Student: How can a small protein grip a mostly helical surface where greasy side chains, which favor burial, lie among polar ones that favor water? My target is a winged helix-turn-helix transcriptional regulator from Cytophagales, and my minibinder has 84 residues.

Target: MVGQTATRFSACLLFSANALARATTAIGDAAFSRFGLSYSHAYLLSEVAVMPGATPSYLSQQLYLTPSTVTRLIEKLEQKGLVTRRPDGKNTLVYATEAGQALVPAITDAWQQNWDTFKGLLGDEEALKLTERVFKAADALSGKP

Starting binder: SKFFDKLSLEERIALFFLVMKMAGITAGEGSEEEKELGKRFLEAYREEDREEMIKVLEELYDVISPKDETLGRKIKKVLEMVKQ

Tutor: Every structure and binding outcome here is computed, not measured. Mutations are always in the binder, and the partners they touch are in the target. Each variant is built on the running best and compared with it.

Student: The start has no reliable pose, so helix 2 residues Ile13 and Ala27 have no assignable contacts. Do I13L and A27V affect binding?

Tutor: They seem to: predicted binding improves, and both are kept. Leu13 rests against Trp115 and Val27 against Gln101. They may anchor opposite ends of the helix, though their contributions can't be separated.

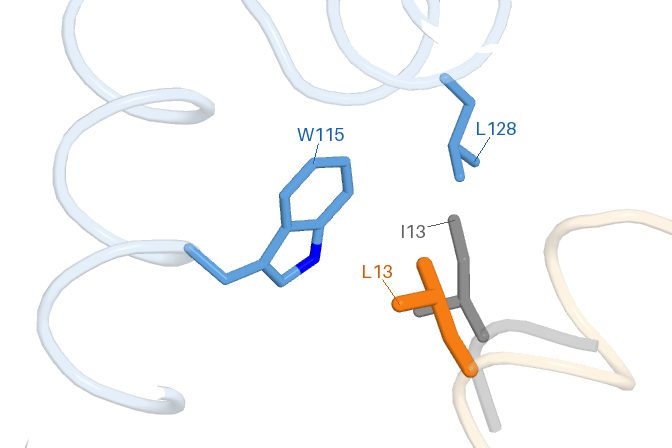
I13L beside target Trp115 and Leu128, with the old side chain gray, the new orange and target residues blue. These views use one predicted model apiece and draw its polar contacts as dashes; the discussion ignores those that don't recur across predictions.

Student: Nearby, Phe17 lies against Trp111 and Gln112, while Val27 meets Gln101. With F17L and V27E, is binding predicted to drop?

Tutor: Yes, steeply, and no dependable pose remains. Losing the aromatic ring or putting charge at a packing site could each be responsible.

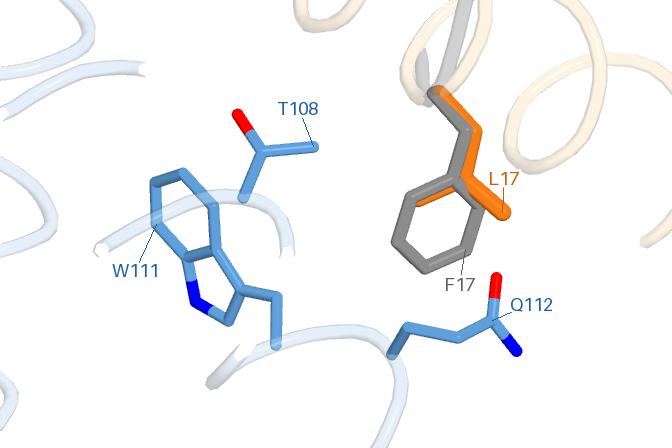
F17L overlaid on the earlier pose, with target Thr108, Trp111 and Gln112.

Student: Leu9, early in helix 2, touches Leu128, Thr131 and Glu132. Is L9M better, worse or a tie?

Tutor: Better, by prediction, and it carries forward. Met9 keeps only Glu132, while binder Val27 gains Pro105. Flexible methionine may let the helix settle differently.

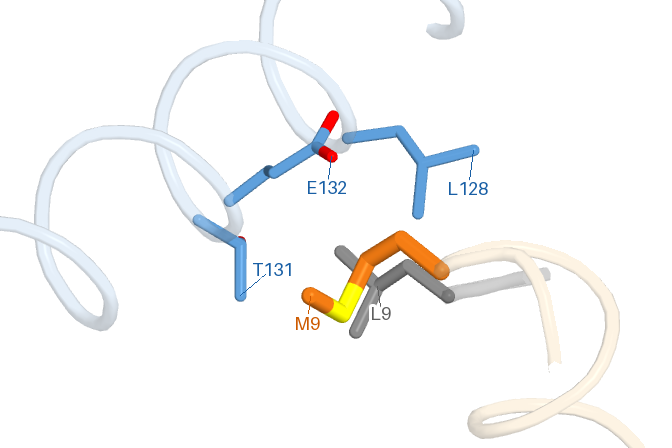
L9M with target Leu128, Thr131 and Glu132.

Student: Phe16 meets Trp111, and both Val19 and helix 3's Tyr45 meet Val50. Tell me whether F16Q, V19L and Y45F affect binding.

Tutor: Modelled binding improves, so all three stay. Gln16 and Leu19 keep those partners, and Phe45 only grazes Met51. Binder Ala23 gains Ala49, while Glu10 loses Leu128. Leucine's longer reach may suit Val50, but no mutation is isolated.

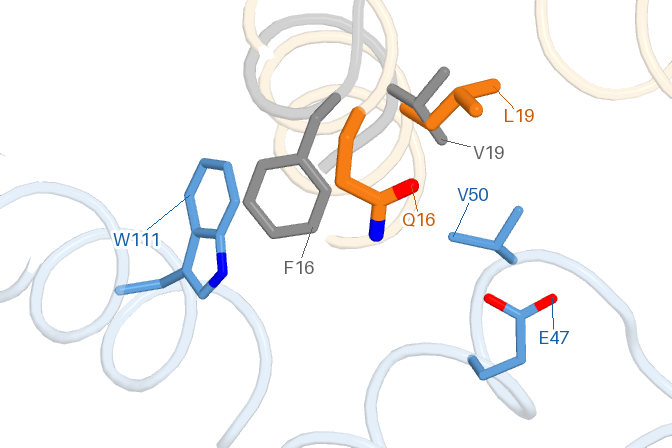
F16Q and V19L with target Glu47, Val50 and Trp111.

Student: Gln16 and Phe17 share Trp111, and Phe17 also touches Gln112. Assuming Q16F and F17Y, should binding drop?

Tutor: Yes, it's predicted to drop sharply. Both retain their partners and Tyr17 adds Thr108, but binder Met20 loses Trp111 and Lys21 loses its salt bridge to Asp109. The added bulk may displace these neighbors.

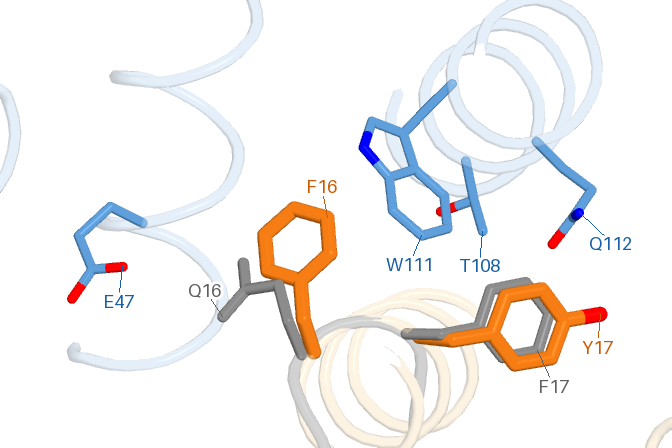
F17Y and Q16F with target Glu47, Thr108, Trp111 and Gln112.

Student: Gly24 in helix 2 just brushes Val104 and Pro105. How would you tag G24Q together with F17Y, at the ring facing Trp111 and Gln112?

Tutor: Far worse in the model, with no trustworthy placement. Glycine may allow a close approach that glutamine blocks, although tyrosine is also suspect.

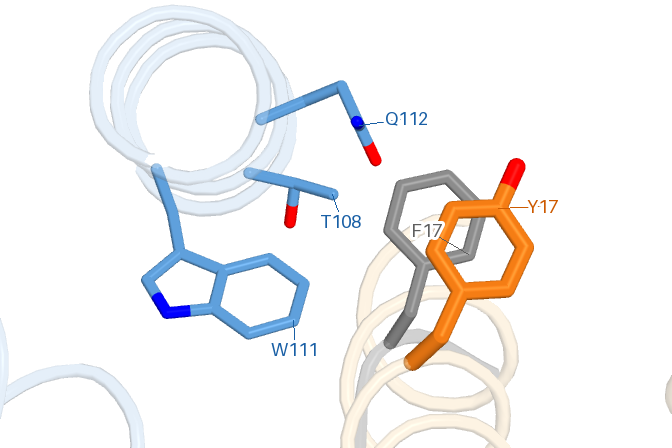
F17Y with target Thr108, Trp111 and Gln112.

Student: Leu19 touches Val50, and Gly24 skims Val104 and Pro105. Binder Arg46, in helix 3, hydrogen-bonds to Val50's backbone and lies against Met51 and Pro52. Do L19F, G24D and R46Y matter?

Tutor: They seem to: predicted binding weakens greatly, leaving the pose uncertain. Crowding, a buried carboxylate or loss of arginine's hydrogen bond could contribute.

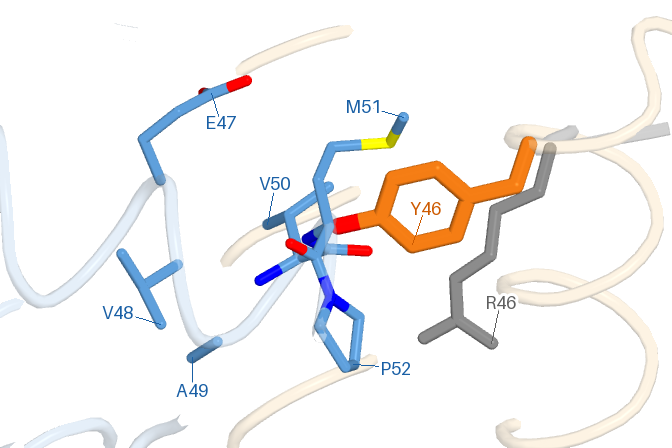
R46Y overlaid on the earlier pose, with target Val50, Met51 and Pro52.

Student: Leu13 covers Trp115, Phe17 meets Trp111 and Gln112, and Arg46 spans Val50 to Pro52. Would L13A, F17Y and R46K lower binding?

Tutor: Yes, a large fall is predicted. Ala13 has no lasting contact, Tyr17 meets Thr108 and Gln112 but loses Trp111, and Lys46 merely grazes Met51 and Pro52. Alanine is probably too short, and lysine preserves arginine's charge without its broad hydrogen-bonding group.

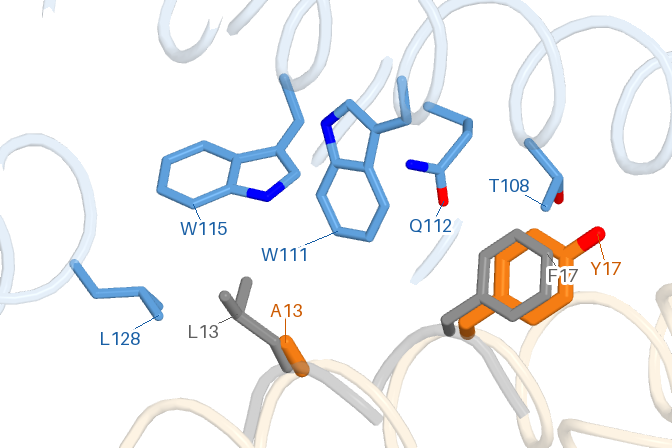
F17Y and L13A with target Thr108, Trp111, Gln112 and Trp115.

Student: Phe17 sits on Trp111 and Gln112, and Val27 on Gln101 and Pro105. Is F17V with V27A better, worse or tied?

Tutor: Predicted to be worse. Val17 keeps both partners, Ala27 loses Pro105, and binder Glu10 regains Leu128. The smaller side chains probably bury less surface.

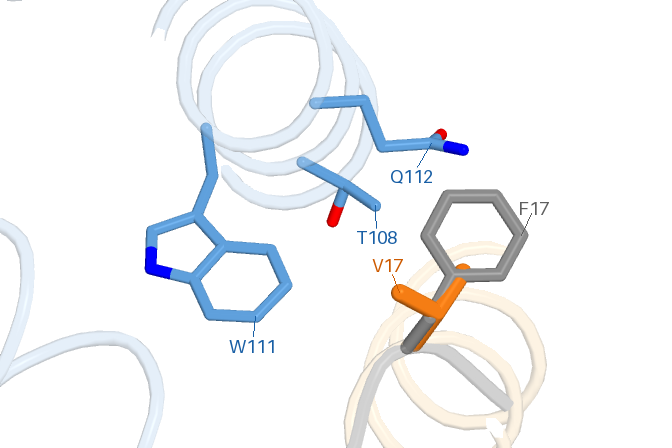
F17V with target Thr108, Trp111 and Gln112.

Student: Leu19 leans on Val50. Does L19Q alone affect binding?

Tutor: Apparently so: computed binding weakens greatly. Gln19 hardly reaches Val50 and binder Arg46 loses Pro52, although Met9 gains Thr131 and Glu29 gains Pro105. A polar amide seems a poor cover for valine's methyl groups.

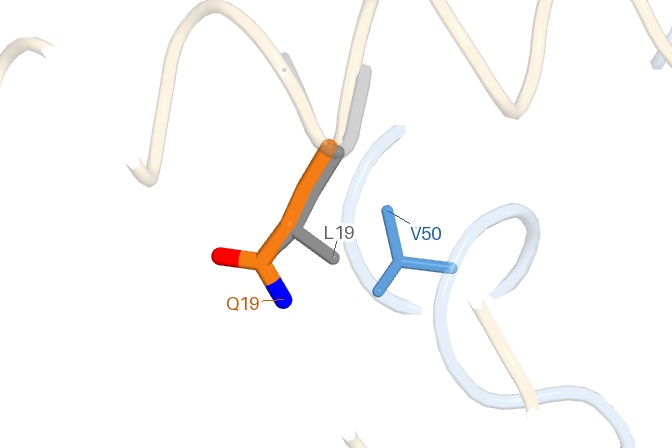
L19Q with target Val50.

Student: Midway along helix 2, Met20 contacts Thr108 and Trp111, and Ala23 contacts Ala49 and Val50. Arg46 holds Val50 to Pro52. Assuming M20V, A23E and R46Q, is a drop expected?

Tutor: Yes, a severe one is predicted, without a credible pose. Two contacting side chains shorten and a charge arrives at a nonpolar patch, any of which might explain it.

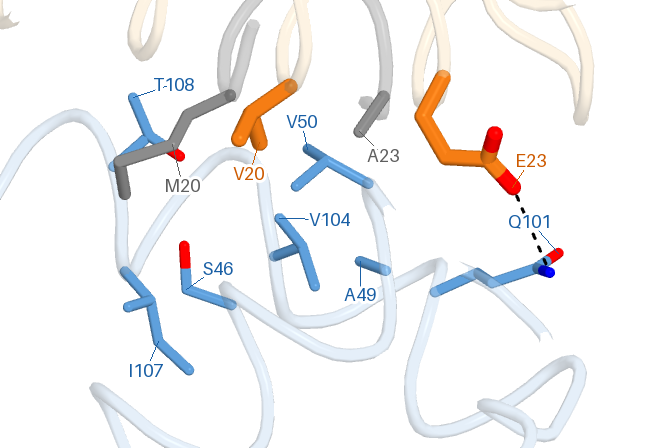
M20V and A23E with target Ala49, Val50, Val104 and Thr108.

Student: Val27 meets Gln101 and Pro105, while Phe45 brushes Met51. What tag goes on V27T with F45L?

Tutor: Far worse, as modelled, with no settled placement. Threonine has valine's shape but swaps a methyl for a hydroxyl, which may be costly to bury. Alternatively, Phe45 may support the binder's own fold.

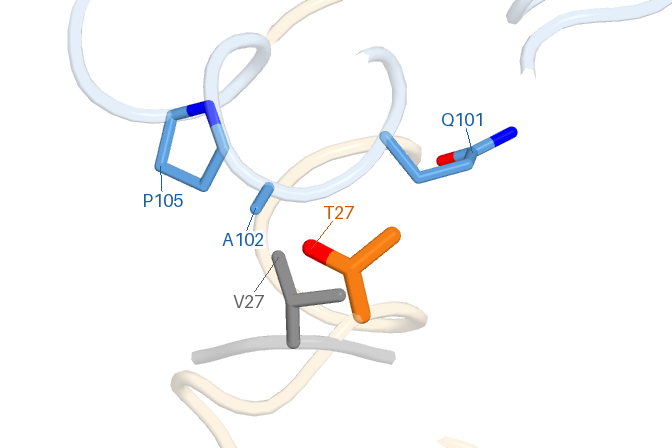
V27T overlaid on the earlier pose, with target Gln101, Ala102 and Pro105.

Student: Phe17 faces Trp111 and Gln112, and Ala23 faces Ala49 and Val50. Tell me whether F17L and A23S change binding.

Tutor: They seem to: predicted binding is much weaker. Leu17 keeps only Trp111 and Ser23 only Ala49, while binder Lys21 loses Thr108 and its bridge to Asp109. Every variant replacing Phe17 so far has fared worse, which suggests the ring matters.

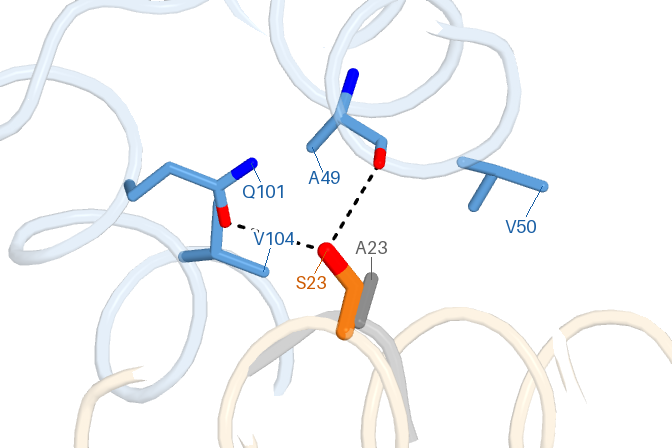
A23S with target Ala49, Val50, Gln101 and Val104.

Student: Ala23 touches Ala49 and Val50, whereas loop residue Glu29 and helix 3's Lys39 have no persistent partners. With A23S, E29D and K39Q, is binding predicted to drop?

Tutor: No, it's predicted to rise, and this becomes the running best. Ser23 keeps both partners and adds a backbone hydrogen bond with Gln101, while Asp29 and Gln39 make no lasting contact. That bond may help, but the three mutations share the credit.

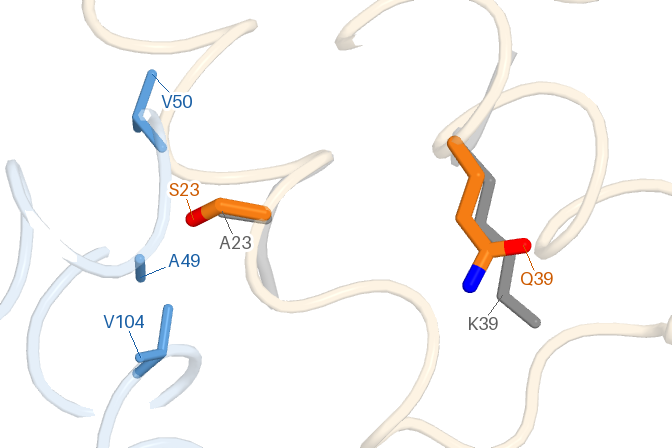
A23S and K39Q with target Ala49, Val50 and Val104.

Student: Met20 rests on Thr108 and Trp111, and helix 5's Lys74 grazes Gln112. Better, worse or tie for M20Q with K74N?

Tutor: Far worse, by prediction. Gln20 keeps both partners and even hydrogen-bonds to target Ser46 and Thr108, while Asn74 has no stable contact. The new bonds may not repay stripping water from the amide, though K74N could contribute.

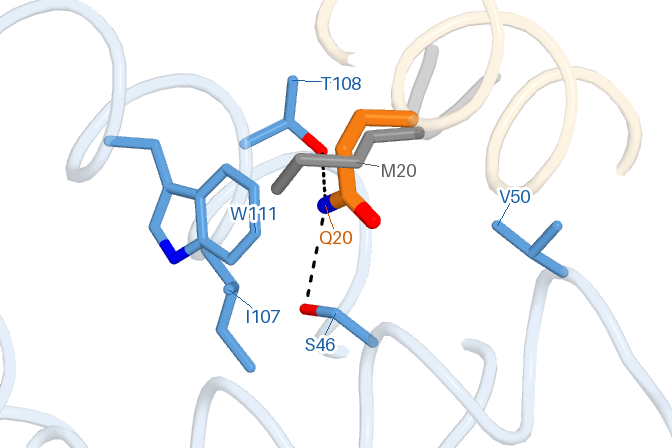
M20Q with target Ser46, Thr108 and Trp111.

Student: Gly24 only skims Val104 and Pro105. Does G24M by itself affect binding?

Tutor: It seems to: modelled binding weakens drastically, and no reliable pose survives. The helices probably pass too closely here to admit a long side chain, which also fits the glutamine and aspartate variants.

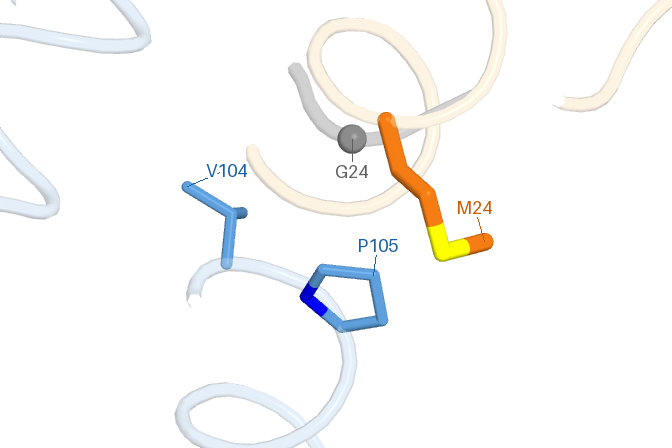
G24M with target Val104 and Pro105.

Student: Glu10 brushes Leu128, Phe17 now contacts Thr108, Trp111 and Gln112, and Gly24 borders Val104 and Pro105. Would E10I, F17N and G24W lower binding?

Tutor: Yes, it's predicted to plunge, with the placement unresolved. Bulk at position 24 and loss of the ring at 17 are both plausible causes.

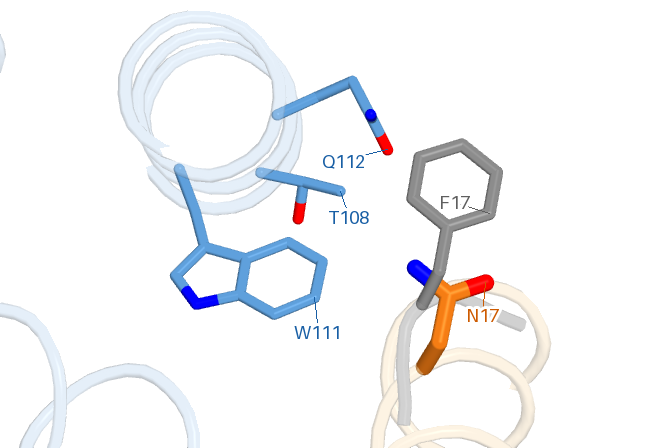
F17N with target Thr108, Trp111 and Gln112.

Student: Which design is best overall?

Tutor: The one carrying L9M, I13L, F16Q, V19L, A23S, A27V, E29D, K39Q and Y45F. It has a confidently modelled interface and is predicted to bind far better than the start.

Final binder: SKFFDKLSMEERLALQFLLMKMSGITVGDGSEEEKELGQRFLEAFREEDREEMIKVLEELYDVISPKDETLGRKIKKVLEMVKQ

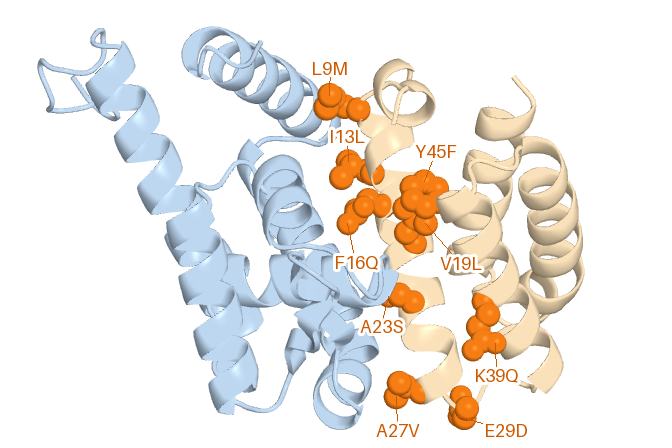
The final complex, with the target pale blue, the binder pale orange and side chains that differ from the start as orange spheres.

Student: So what does this target want from a binder?

Tutor: The predictions favor a largely nonpolar face on helix 2: Met9 against Glu132, Leu13 against Trp111 and Trp115, Phe17 and Met20 around Thr108 and Trp111, Leu19 on Val50, and Val27 against Gln101, Ala102 and Pro105. They favor small residues in between, with serine at 23 and glycine at 24. Polar side chains complete the interface: Gln16 lies on Trp111, Lys21 pairs with Asp109, and Arg46 bonds to Val50's backbone.

The clearest things to avoid, each isolated in a prediction, are a polar amide at binder position 19 and bulk at 24. Less certainly, since other mutations accompany them, the predictions disfavor replacing Phe17 or Arg46, shrinking Leu13, and making positions 20 or 27 smaller or polar.